# Antibody Fv variants against a Nitrososphaerota helix-turn-helix protein

Target, a helix-turn-helix domain-containing protein (possibly one domain of it): MGMLLPSEVESKALLPALRAVIVNLLVKKYELPQRRVAEALGITQPAVSNYLRMVRGKMRFLSENNVVQEVAEEIAKAIVEGEKEERIRGMLQAALVRLRRERVLCIAHKTLEPVLDVDSCHICD

Starting Fv: VH: QVQLQQPGTELVKPGASVKLSCKASGYTDDSIVYHWVKQRPGQGLEWIGHILPLPDIVNYNEKFKRMATLTVDKSSSTAYMQLSSLTSEDSAVYYCARFELLFFIYNDYWGQGTSVTVSS VL: EIQMTQTTSSLSASLGDRVTISCRASQDVGHDLNWYQQKPDGTVKLLIYYTDRLQSGVPSRFSGSGSGTDYSLTISNLEQEDIATYFCQQSVGPPRTFGGGTKLEIK

Predicted complex (target, then binder):
């Protein structure tokens, strides 16, 4: 049970945390209506509400990470400025690459598997 | 420290227009939303709308969208609200406010308000 | 739009009292419920954000609680400087809406 692959950690924790921070910025900092946020991210309005709750819950440690905040700000600002969906998708992919390089994926892994020794684990490098 | 400066009073005749200013000073983030709030004497606070200066996204309370126009002059860090076709019901204090989000902490900054009096 | 109701328009209380001000939303606002204080001179400031988080510089005798549609602001050990009108506000999204306010007076 404690043998999550990097891709599983990414999909179960890291990407949801990044999206939750992006949604939180769009709704709370830029004050876009939730329908506009859902359209911009290609998700449903219930998913927007869900992400807003997640940023305060289990995803809090990831959401408060400085690198996560930085990349989320760049993406949120690009969305507000009307960048094309194709470019936004590319920025999301680049953000995940950077977050893995900065070992944020290892932090997310520890959140899902608390007994993991992140200092000795290099699976996510 | 952010400060919002508003003129203290405006006297206007019924049917006229007025343009209220809100000058921000101190260090600021370029992506800061300005809010406008109305308060009639002895009444509660009423949200008029907000403006995000870049790229000029504006949202209005439906009640005010036919009479209020929000703009920002980025070079002078001054937000404006123009109110048109004024009646005595528009006599009120008008506040500008900024709410800043930093790492999930809200900070609020309010101007002292402009008292608008509409009288014959 | 989301309506915010404060059924008590004014309260009188004595110094040292515990006071509770209620606020009801027309629909679930989650944690996006804020409390503002307006002093008699017109000065407005945020007291509580996210339902129960105390703004920096606000005395710990202020606290917030609630969920769903029912929210409360509590002031323990009431002091003279707490004479003000208190407004709840939802910040789920535009338009932001305020309750009608509760004016607090000292007997």
């Amino acid at each position: 049970m404690g043998m999550l692959l990097p891709s599983e950690v990414e999909s179960k924790a890291l990407l949801p945390a990044l999206r939750a921070v992006i949604v939180n910025l769009l709704v709370k900092k830029y004050e876009l209506p939730q329908r506009r946020v859902a359209e911009a991210l290609g998700i449903t309005q219930p998913a927007v509400s869900n992400y807003l709750r997640m940023v305060r819950g289990k995803m809090r440690f990831l959401s408060e990470n400085n690198v996560v905040q930085e990349v989320a700000e760049e993406i949120a600002k690009a969305i507000v400025e009307g960048e094309k969906e194709e470019r936004i998708r590319g920025m999301l992919q680049a953000a995940l690459v950077r977050l893995r390089r900065e070992r944020v994926l290892c932090i997310a892994h520890k959140t899902l598997e608390p007994v993991l020794d992140v200092d000795s684990c290099h699976i996510c490098d | 420290q952010v400060q919002l400066q508003q003129p203290g009073t405006e006297l206007v005749k019924p049917g006229a227009s007025v343009k209220l200013s809100c000058k921000a000073s101190g260090y600021t983030d370029d992506s800061i939303v300005y809010h406008w709030v109305k308060q009639r004497p002895g009444q509660g606070l009423e949200w008029i709308g907000h403006i995000l200066p870049l790229p000029d996204i504006v949202n209005y309370n439906e009640k005010f969208k036919r009479m209020a126009t929000l703009t920002v002059d980025k070079s002078s860090s001054t937000a404006y609200m123009q109110l048109s076709s004024l009646t005595s019901e528009d006599s009120a204090v008008y506040y500008c406010a900024r709410f800043e989000l930093l790492f999930f902490i809200y900070n609020d900054y309010w101007g002292q308000g402009t008292s608008v009096t509409v009288s014959s | 739009e989301i309506q915010m109701t404060q059924t008590t328009s004014s309260l009188s209380a004595s110094l040292g009292d515990r006071v509770t001000i209620s606020c009801r939303a027309s629909q679930d606002v989650g944690h996006d419920l804020n409390w503002y204080q307006q002093k008699p001179d017109g000065t407005v400031k945020l007291l509580i954000y996210y339902t129960d988080r105390l703004q920096s510089g606000v005395p710990s005798r202020f606290s917030g609680s609630g969920s769903g549609t029912d929210y409360s602001l509590t002031i323990s050990n009431l002091e003279q400087e707490d004479i003000a009108t208190y407004f709840c506000q939802q910040s789920v999204g535009p338009p932001r809406t305020f309750g009608g306010g509760t004016k607090l007076e000292i007997k």

The site was largely helical, spanning target residues from Asn24 to Val80, with a loop at Glu31, Leu32 and Pro33. Binder residues carry H: (heavy) or L: (light) and are numbered sequentially along each chain; target residues have no prefix.

Every structure, and every gain, loss or neutral effect, was computed rather than measured. Each variant was compared with its parent, the best design up to then.

## Isoleucine in place of L:Tyr50, serine in place of L:Pro94

The starting Fv had no reliable pose, so neither residue had assignable contacts. Introducing the pair gave a predicted decline in binding. The pose stayed uncertain, leaving the decline unexplained, and the parent was kept.

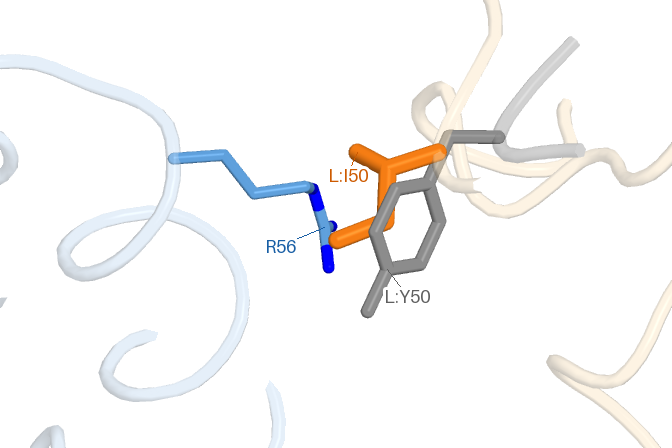
Isoleucine in place of L:Tyr50 near Arg56, with the old side chain gray, the new one orange and target residues blue. Here and below, any dashes link polar atoms that lie close in one sampled model; the text counts only contacts that most of the models share.

## Aspartate in place of H:Ser31

This CDR-H1 serine likewise had no known partners. In this binder, aspartate reduced predicted binding. No dependable pose emerged to show why, and serine stayed.

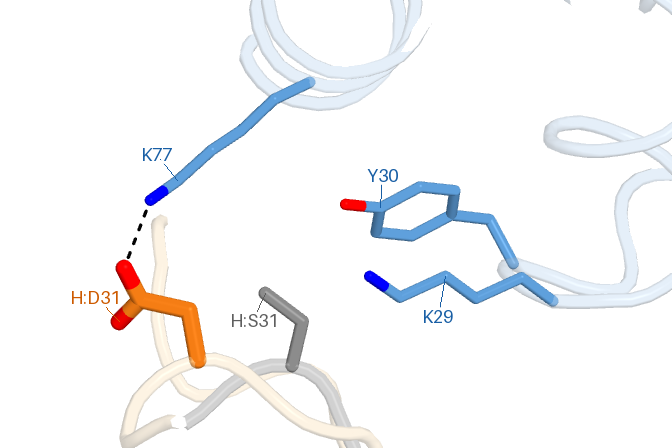
Aspartate in place of H:Ser31, with Lys29, Tyr30 and Lys77.

## Tyrosine in place of H:Leu101

The leucine sat in CDR-H3, its contacts also undefined. The modeled complex suggested that tyrosine tightened binding, and this variant became the parent. H:Tyr101 hydrogen-bonded to Asn24 and lay against Leu25, Lys28 and Lys29. Its ring probably suited the leucine and the lysines' hydrocarbon stems, while its hydroxyl offered a polar anchor that leucine lacked.

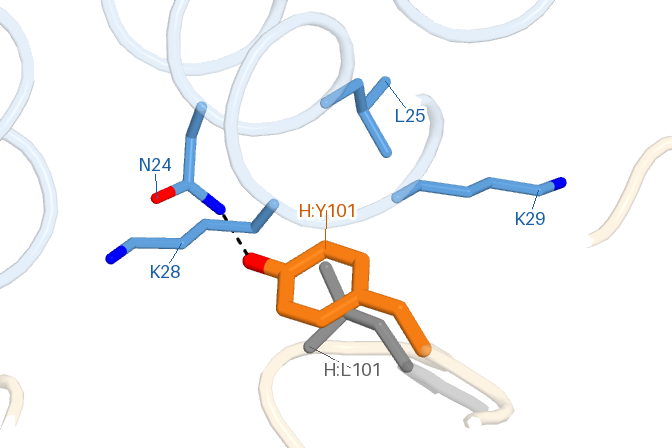
Tyrosine in place of H:Leu101, with Asn24, Leu25, Lys28 and Lys29.

## Histidine in place of L:Arg96

The CDR-L3 arginine formed a salt bridge with Glu31. What histidine did to predicted binding was reduce it sharply, so arginine stayed. The pose became unreliable, plausibly because a shorter, mostly neutral side chain could not sustain the bridge.

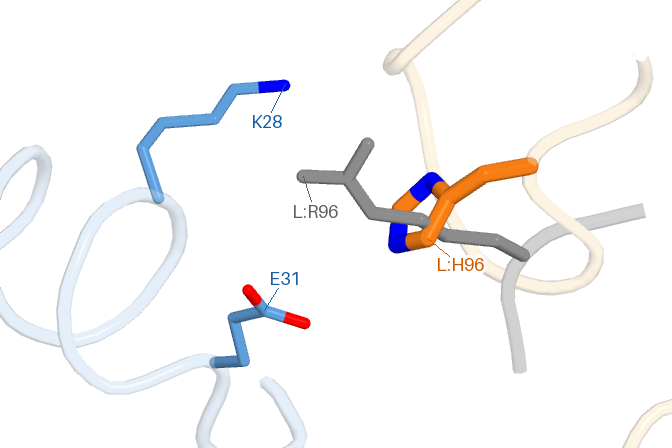
Histidine in place of L:Arg96, with Lys28 and Glu31.

## Phenylalanine in place of H:His50

This CDR-H2 histidine rested against Glu31. Introducing phenylalanine brought a steep decline in predicted binding, and it was discarded. The model no longer settled on a pose; a ring unable to hydrogen-bond was probably a poor neighbor for the carboxylate.

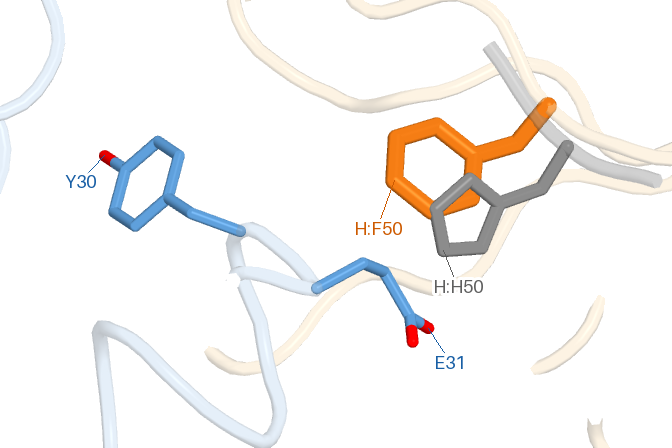
Phenylalanine in place of H:His50, with Tyr30 and Glu31.

## Valine in place of H:Leu52, tryptophan in place of H:Leu54

In CDR-H2, H:Leu52 packed against Tyr30 and Val80, while H:Leu54 grazed Val80. Together the substitutions greatly reduced predicted binding and were dropped. No trustworthy pose remained. Valine may have left a gap or tryptophan crowded the patch, but their effects could not be separated.

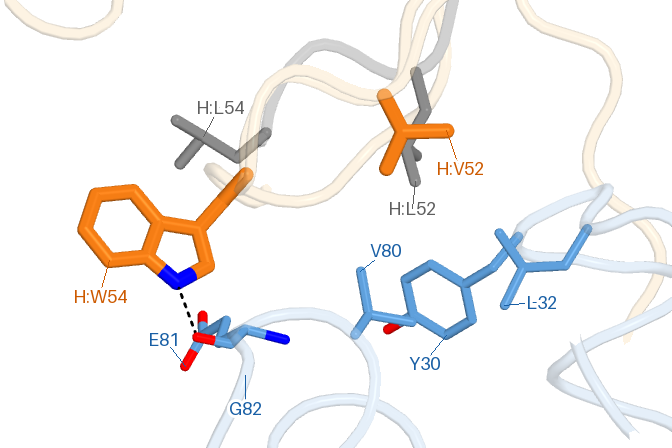
Valine in place of H:Leu52 and tryptophan in place of H:Leu54, with Tyr30, Leu32, Val80, Glu81 and Gly82.

## Threonine in place of L:Ser91

The backbone of this CDR-L3 serine hydrogen-bonded to Lys28. The modeled complex suggested that threonine loosened binding, so serine stayed. Threonine only brushed Lys28, perhaps because its extra methyl shifted the loop. H:His50 gained a hydrogen bond to Glu31, but H:Val33 lost contact with Tyr30, and H:Phe104 with Ser63.

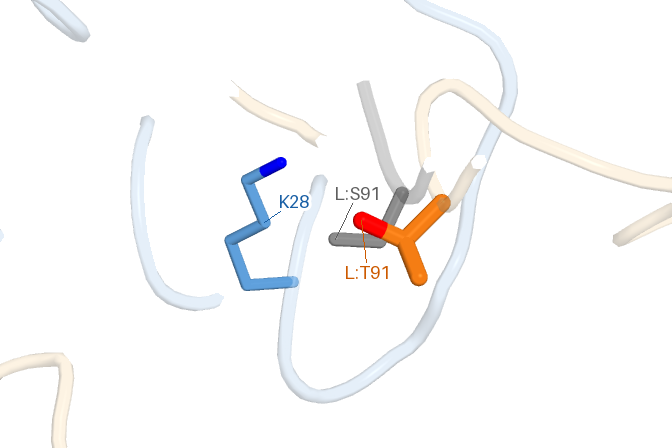
Threonine in place of L:Ser91, with Lys28.

## Tryptophan in place of L:Gly93

This CDR-L3 glycine had no lasting contact with the target. Tryptophan lowered predicted binding severely and was not kept. The pose became uncertain, suggesting that the loop needed glycine's small size or backbone freedom.

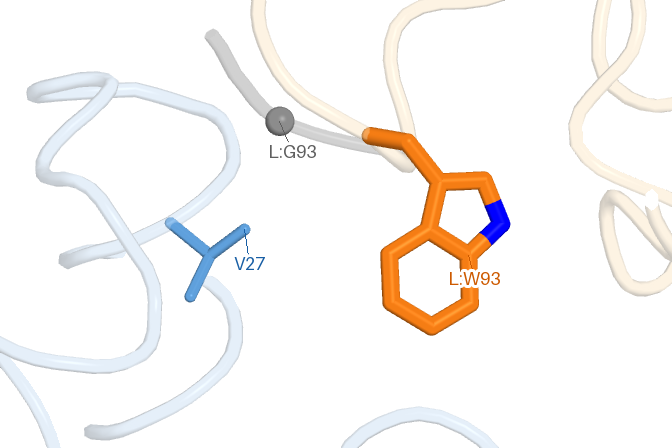
Tryptophan in place of L:Gly93, overlaid on the parent's pose, with Val27.

## Alanine in place of H:Pro55, leucine in place of L:Arg96

The CDR-H2 proline lay against Val80, and the arginine paired with Glu31. Introducing both substitutions gave a large predicted decline, and the parent stood. Again no reliable pose survived the removal of L:Arg96, consistent with a need for its salt bridge, although alanine's share was unknown.

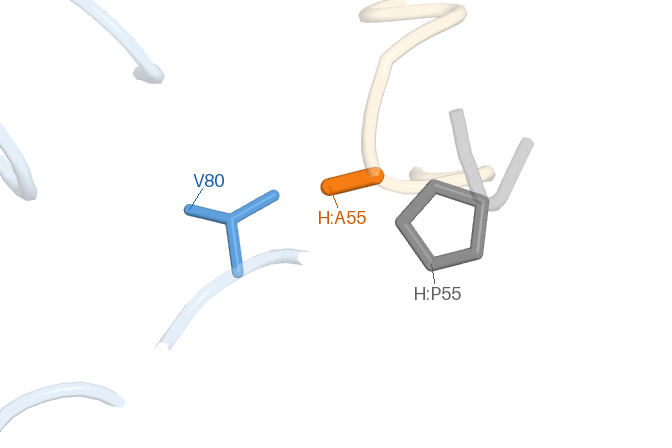
Alanine in place of H:Pro55, overlaid on the parent's pose, with Val80.

## Lysine in place of H:Asn107

This CDR-H3 asparagine had no persistent target partner. Lysine boosted predicted binding and was carried forward. It had no steady partner either, so any effect was presumably indirect. H:Asp29 lost an unfavorable approach to Glu73, and H:Phe104 lost contact with Gln69, but the contacts did not clearly explain the gain.

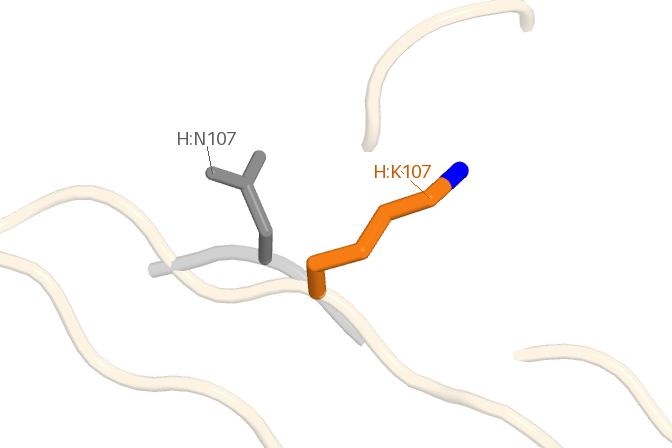
Lysine in place of H:Asn107, with no target residue close enough to draw.

## Histidine in place of L:Tyr50, threonine in place of L:Arg53

In CDR-L2, the tyrosine skimmed Arg56 and the arginine sat near the like-charged Arg60. The modeled complex suggested that the pair tightened binding, making this the new parent. Histidine lightly touched Lys28, threonine had no steady contact, and H:Tyr106 gained a hydrogen bond to the Lys28 backbone. Relief of charge repulsion may have helped, but neither substitution was tested alone.

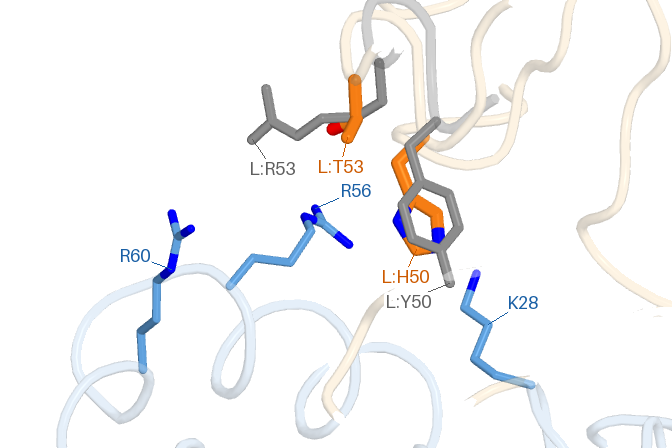
Histidine in place of L:Tyr50 and threonine in place of L:Arg53, with Lys28, Arg56 and Arg60.

## Tyrosine in place of L:Val92

This CDR-L3 valine hydrogen-bonded to Gln34 through its backbone. Tyrosine reduced predicted binding, and valine stayed. The bond gave way to glancing contacts with Val27, Gln34 and Ser49, suggesting that the larger side chain displaced the backbone.

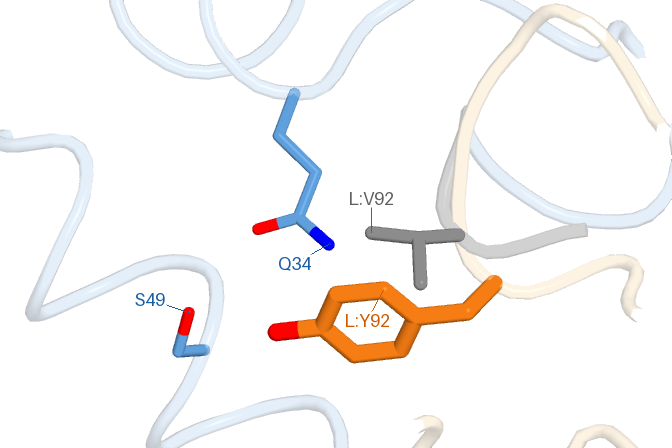
Tyrosine in place of L:Val92, with Gln34 and Ser49.

## Aspartate in place of H:Leu54, tyrosine in place of L:Val92

The leucine lay at the edge of Val80, and the valine's backbone bonded to Gln34. Introducing both gave a large decline in predicted binding, and neither was kept. Aspartate found no steady partner, and tyrosine packed against Gln34 without the bond, though L:His50 gained one to Lys28. Since tyrosine alone had cost less, aspartate probably added to the loss, perhaps by placing charge beside a hydrophobic patch.

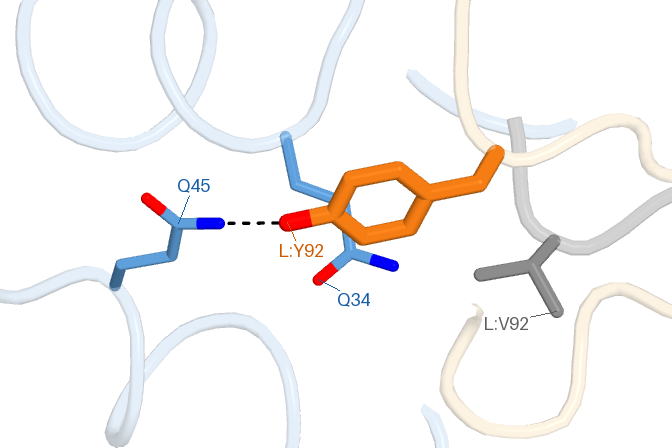
Tyrosine in place of L:Val92, with Gln34 and Gln45.

## Aspartate in place of H:Tyr106

This CDR-H3 tyrosine hydrogen-bonded to the Lys28 backbone. In this binder, aspartate reduced predicted binding and was set aside. It made no lasting contact, probably being too short. H:Phe104 also lost Asn24, while H:Ser31 gained contact with Tyr30.

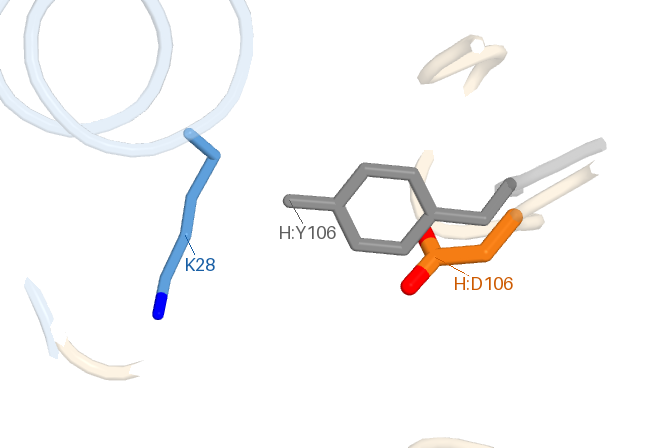
Aspartate in place of H:Tyr106, with Lys28.

## Tyrosine in place of H:Leu52

In this parent, the leucine packed against Tyr30. The modeled complex suggested that tyrosine loosened binding, so leucine stayed. Tyrosine touched Tyr30 and Val80 and hydrogen-bonded to Glu81, while H:Ser31 gained a bond to Lys77 and H:His50 one to Glu31. H:Pro55 shifted from Val80 to Glu81, possibly a poorer fit, but the added contacts left the decline largely unexplained.

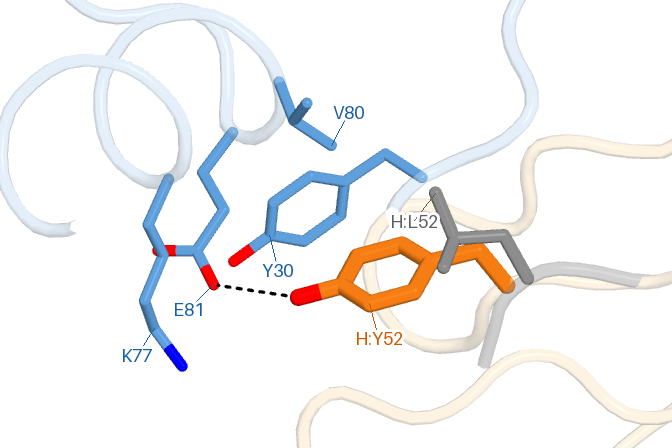
Tyrosine in place of H:Leu52, with Tyr30, Lys77, Val80 and Glu81.

## Histidine in place of H:Tyr106

The parent's tyrosine still held the Lys28 backbone. Histidine lowered predicted binding and was dropped. Like aspartate, it found no steady partner, and H:Phe104 again lost Asn24. Both results suggested that this position needed tyrosine's reach.

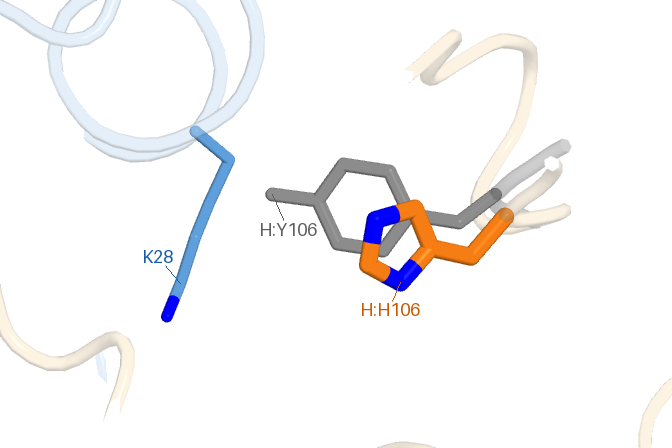
Histidine in place of H:Tyr106, with Lys28.

## Arginine in place of H:His35, glutamate in place of H:Tyr101

The CDR-H1 histidine hydrogen-bonded to Glu31; the tyrosine bonded to Asn24 and covered Leu25, Lys28 and Lys29. Introducing the pair caused a steep predicted decline, and the parent stood. No credible pose remained, although both new charges nominally complemented the target. Crowding by arginine or loss of the ring could have been responsible.

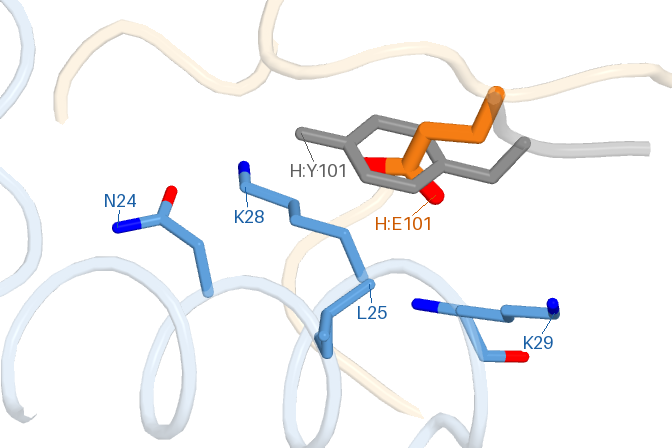
Glutamate in place of H:Tyr101, with Asn24, Leu25, Lys28 and Lys29.

## The final design and the target's preferences

The best design carried H:Tyr101, H:Lys107, L:His50 and L:Thr53. Its predicted binding was far better than the start's, with moderate confidence in the interface.

Final Fv: VH: QVQLQQPGTELVKPGASVKLSCKASGYTDDSIVYHWVKQRPGQGLEWIGHILPLPDIVNYNEKFKRMATLTVDKSSSTAYMQLSSLTSEDSAVYYCARFEYLFFIYKDYWGQGTSVTVSS VL: EIQMTQTTSSLSASLGDRVTISCRASQDVGHDLNWYQQKPDGTVKLLIYHTDTLQSGVPSRFSGSGSGTDYSLTISNLEQEDIATYFCQQSVGPPRTFGGGTKLEIK

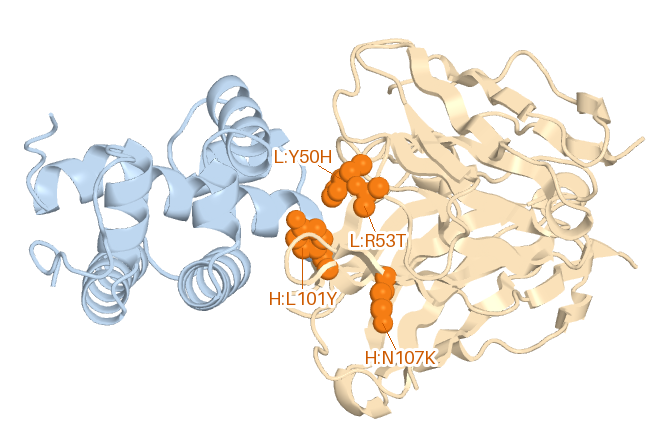
The final complex, with the target pale blue, the binder pale orange and the substituted side chains as orange spheres.

The predictions favored a long cation and polar rings around Glu31: L:Arg96, H:His35 and H:His50. Along the helix from Asn24 to Lys29, they favored tyrosines at H:101 and H:106, combining reach with hydrogen bonding. L:Asp32 and H:Asp29 formed salt bridges with Lys28 and Lys29, though neither was varied.

Elsewhere, the models placed nonpolar side chains: H:Val33 and H:Leu52 against Tyr30, H:Pro55 against Val80, H:Ile57 and L:Pro94 against Leu32 and Pro33, H:Phe103 against Gln69, and H:Phe104 against Asn24, Val55, Ser63 and Glu64. Lysine at H:107 and the L:His50 and L:Thr53 pair were favored with little direct contact.

The predictions argued against added bulk at L:91 to L:93, resizing H:Leu52, an acid at H:54, shortening H:Tyr106 and removing the charge that paired with Glu31.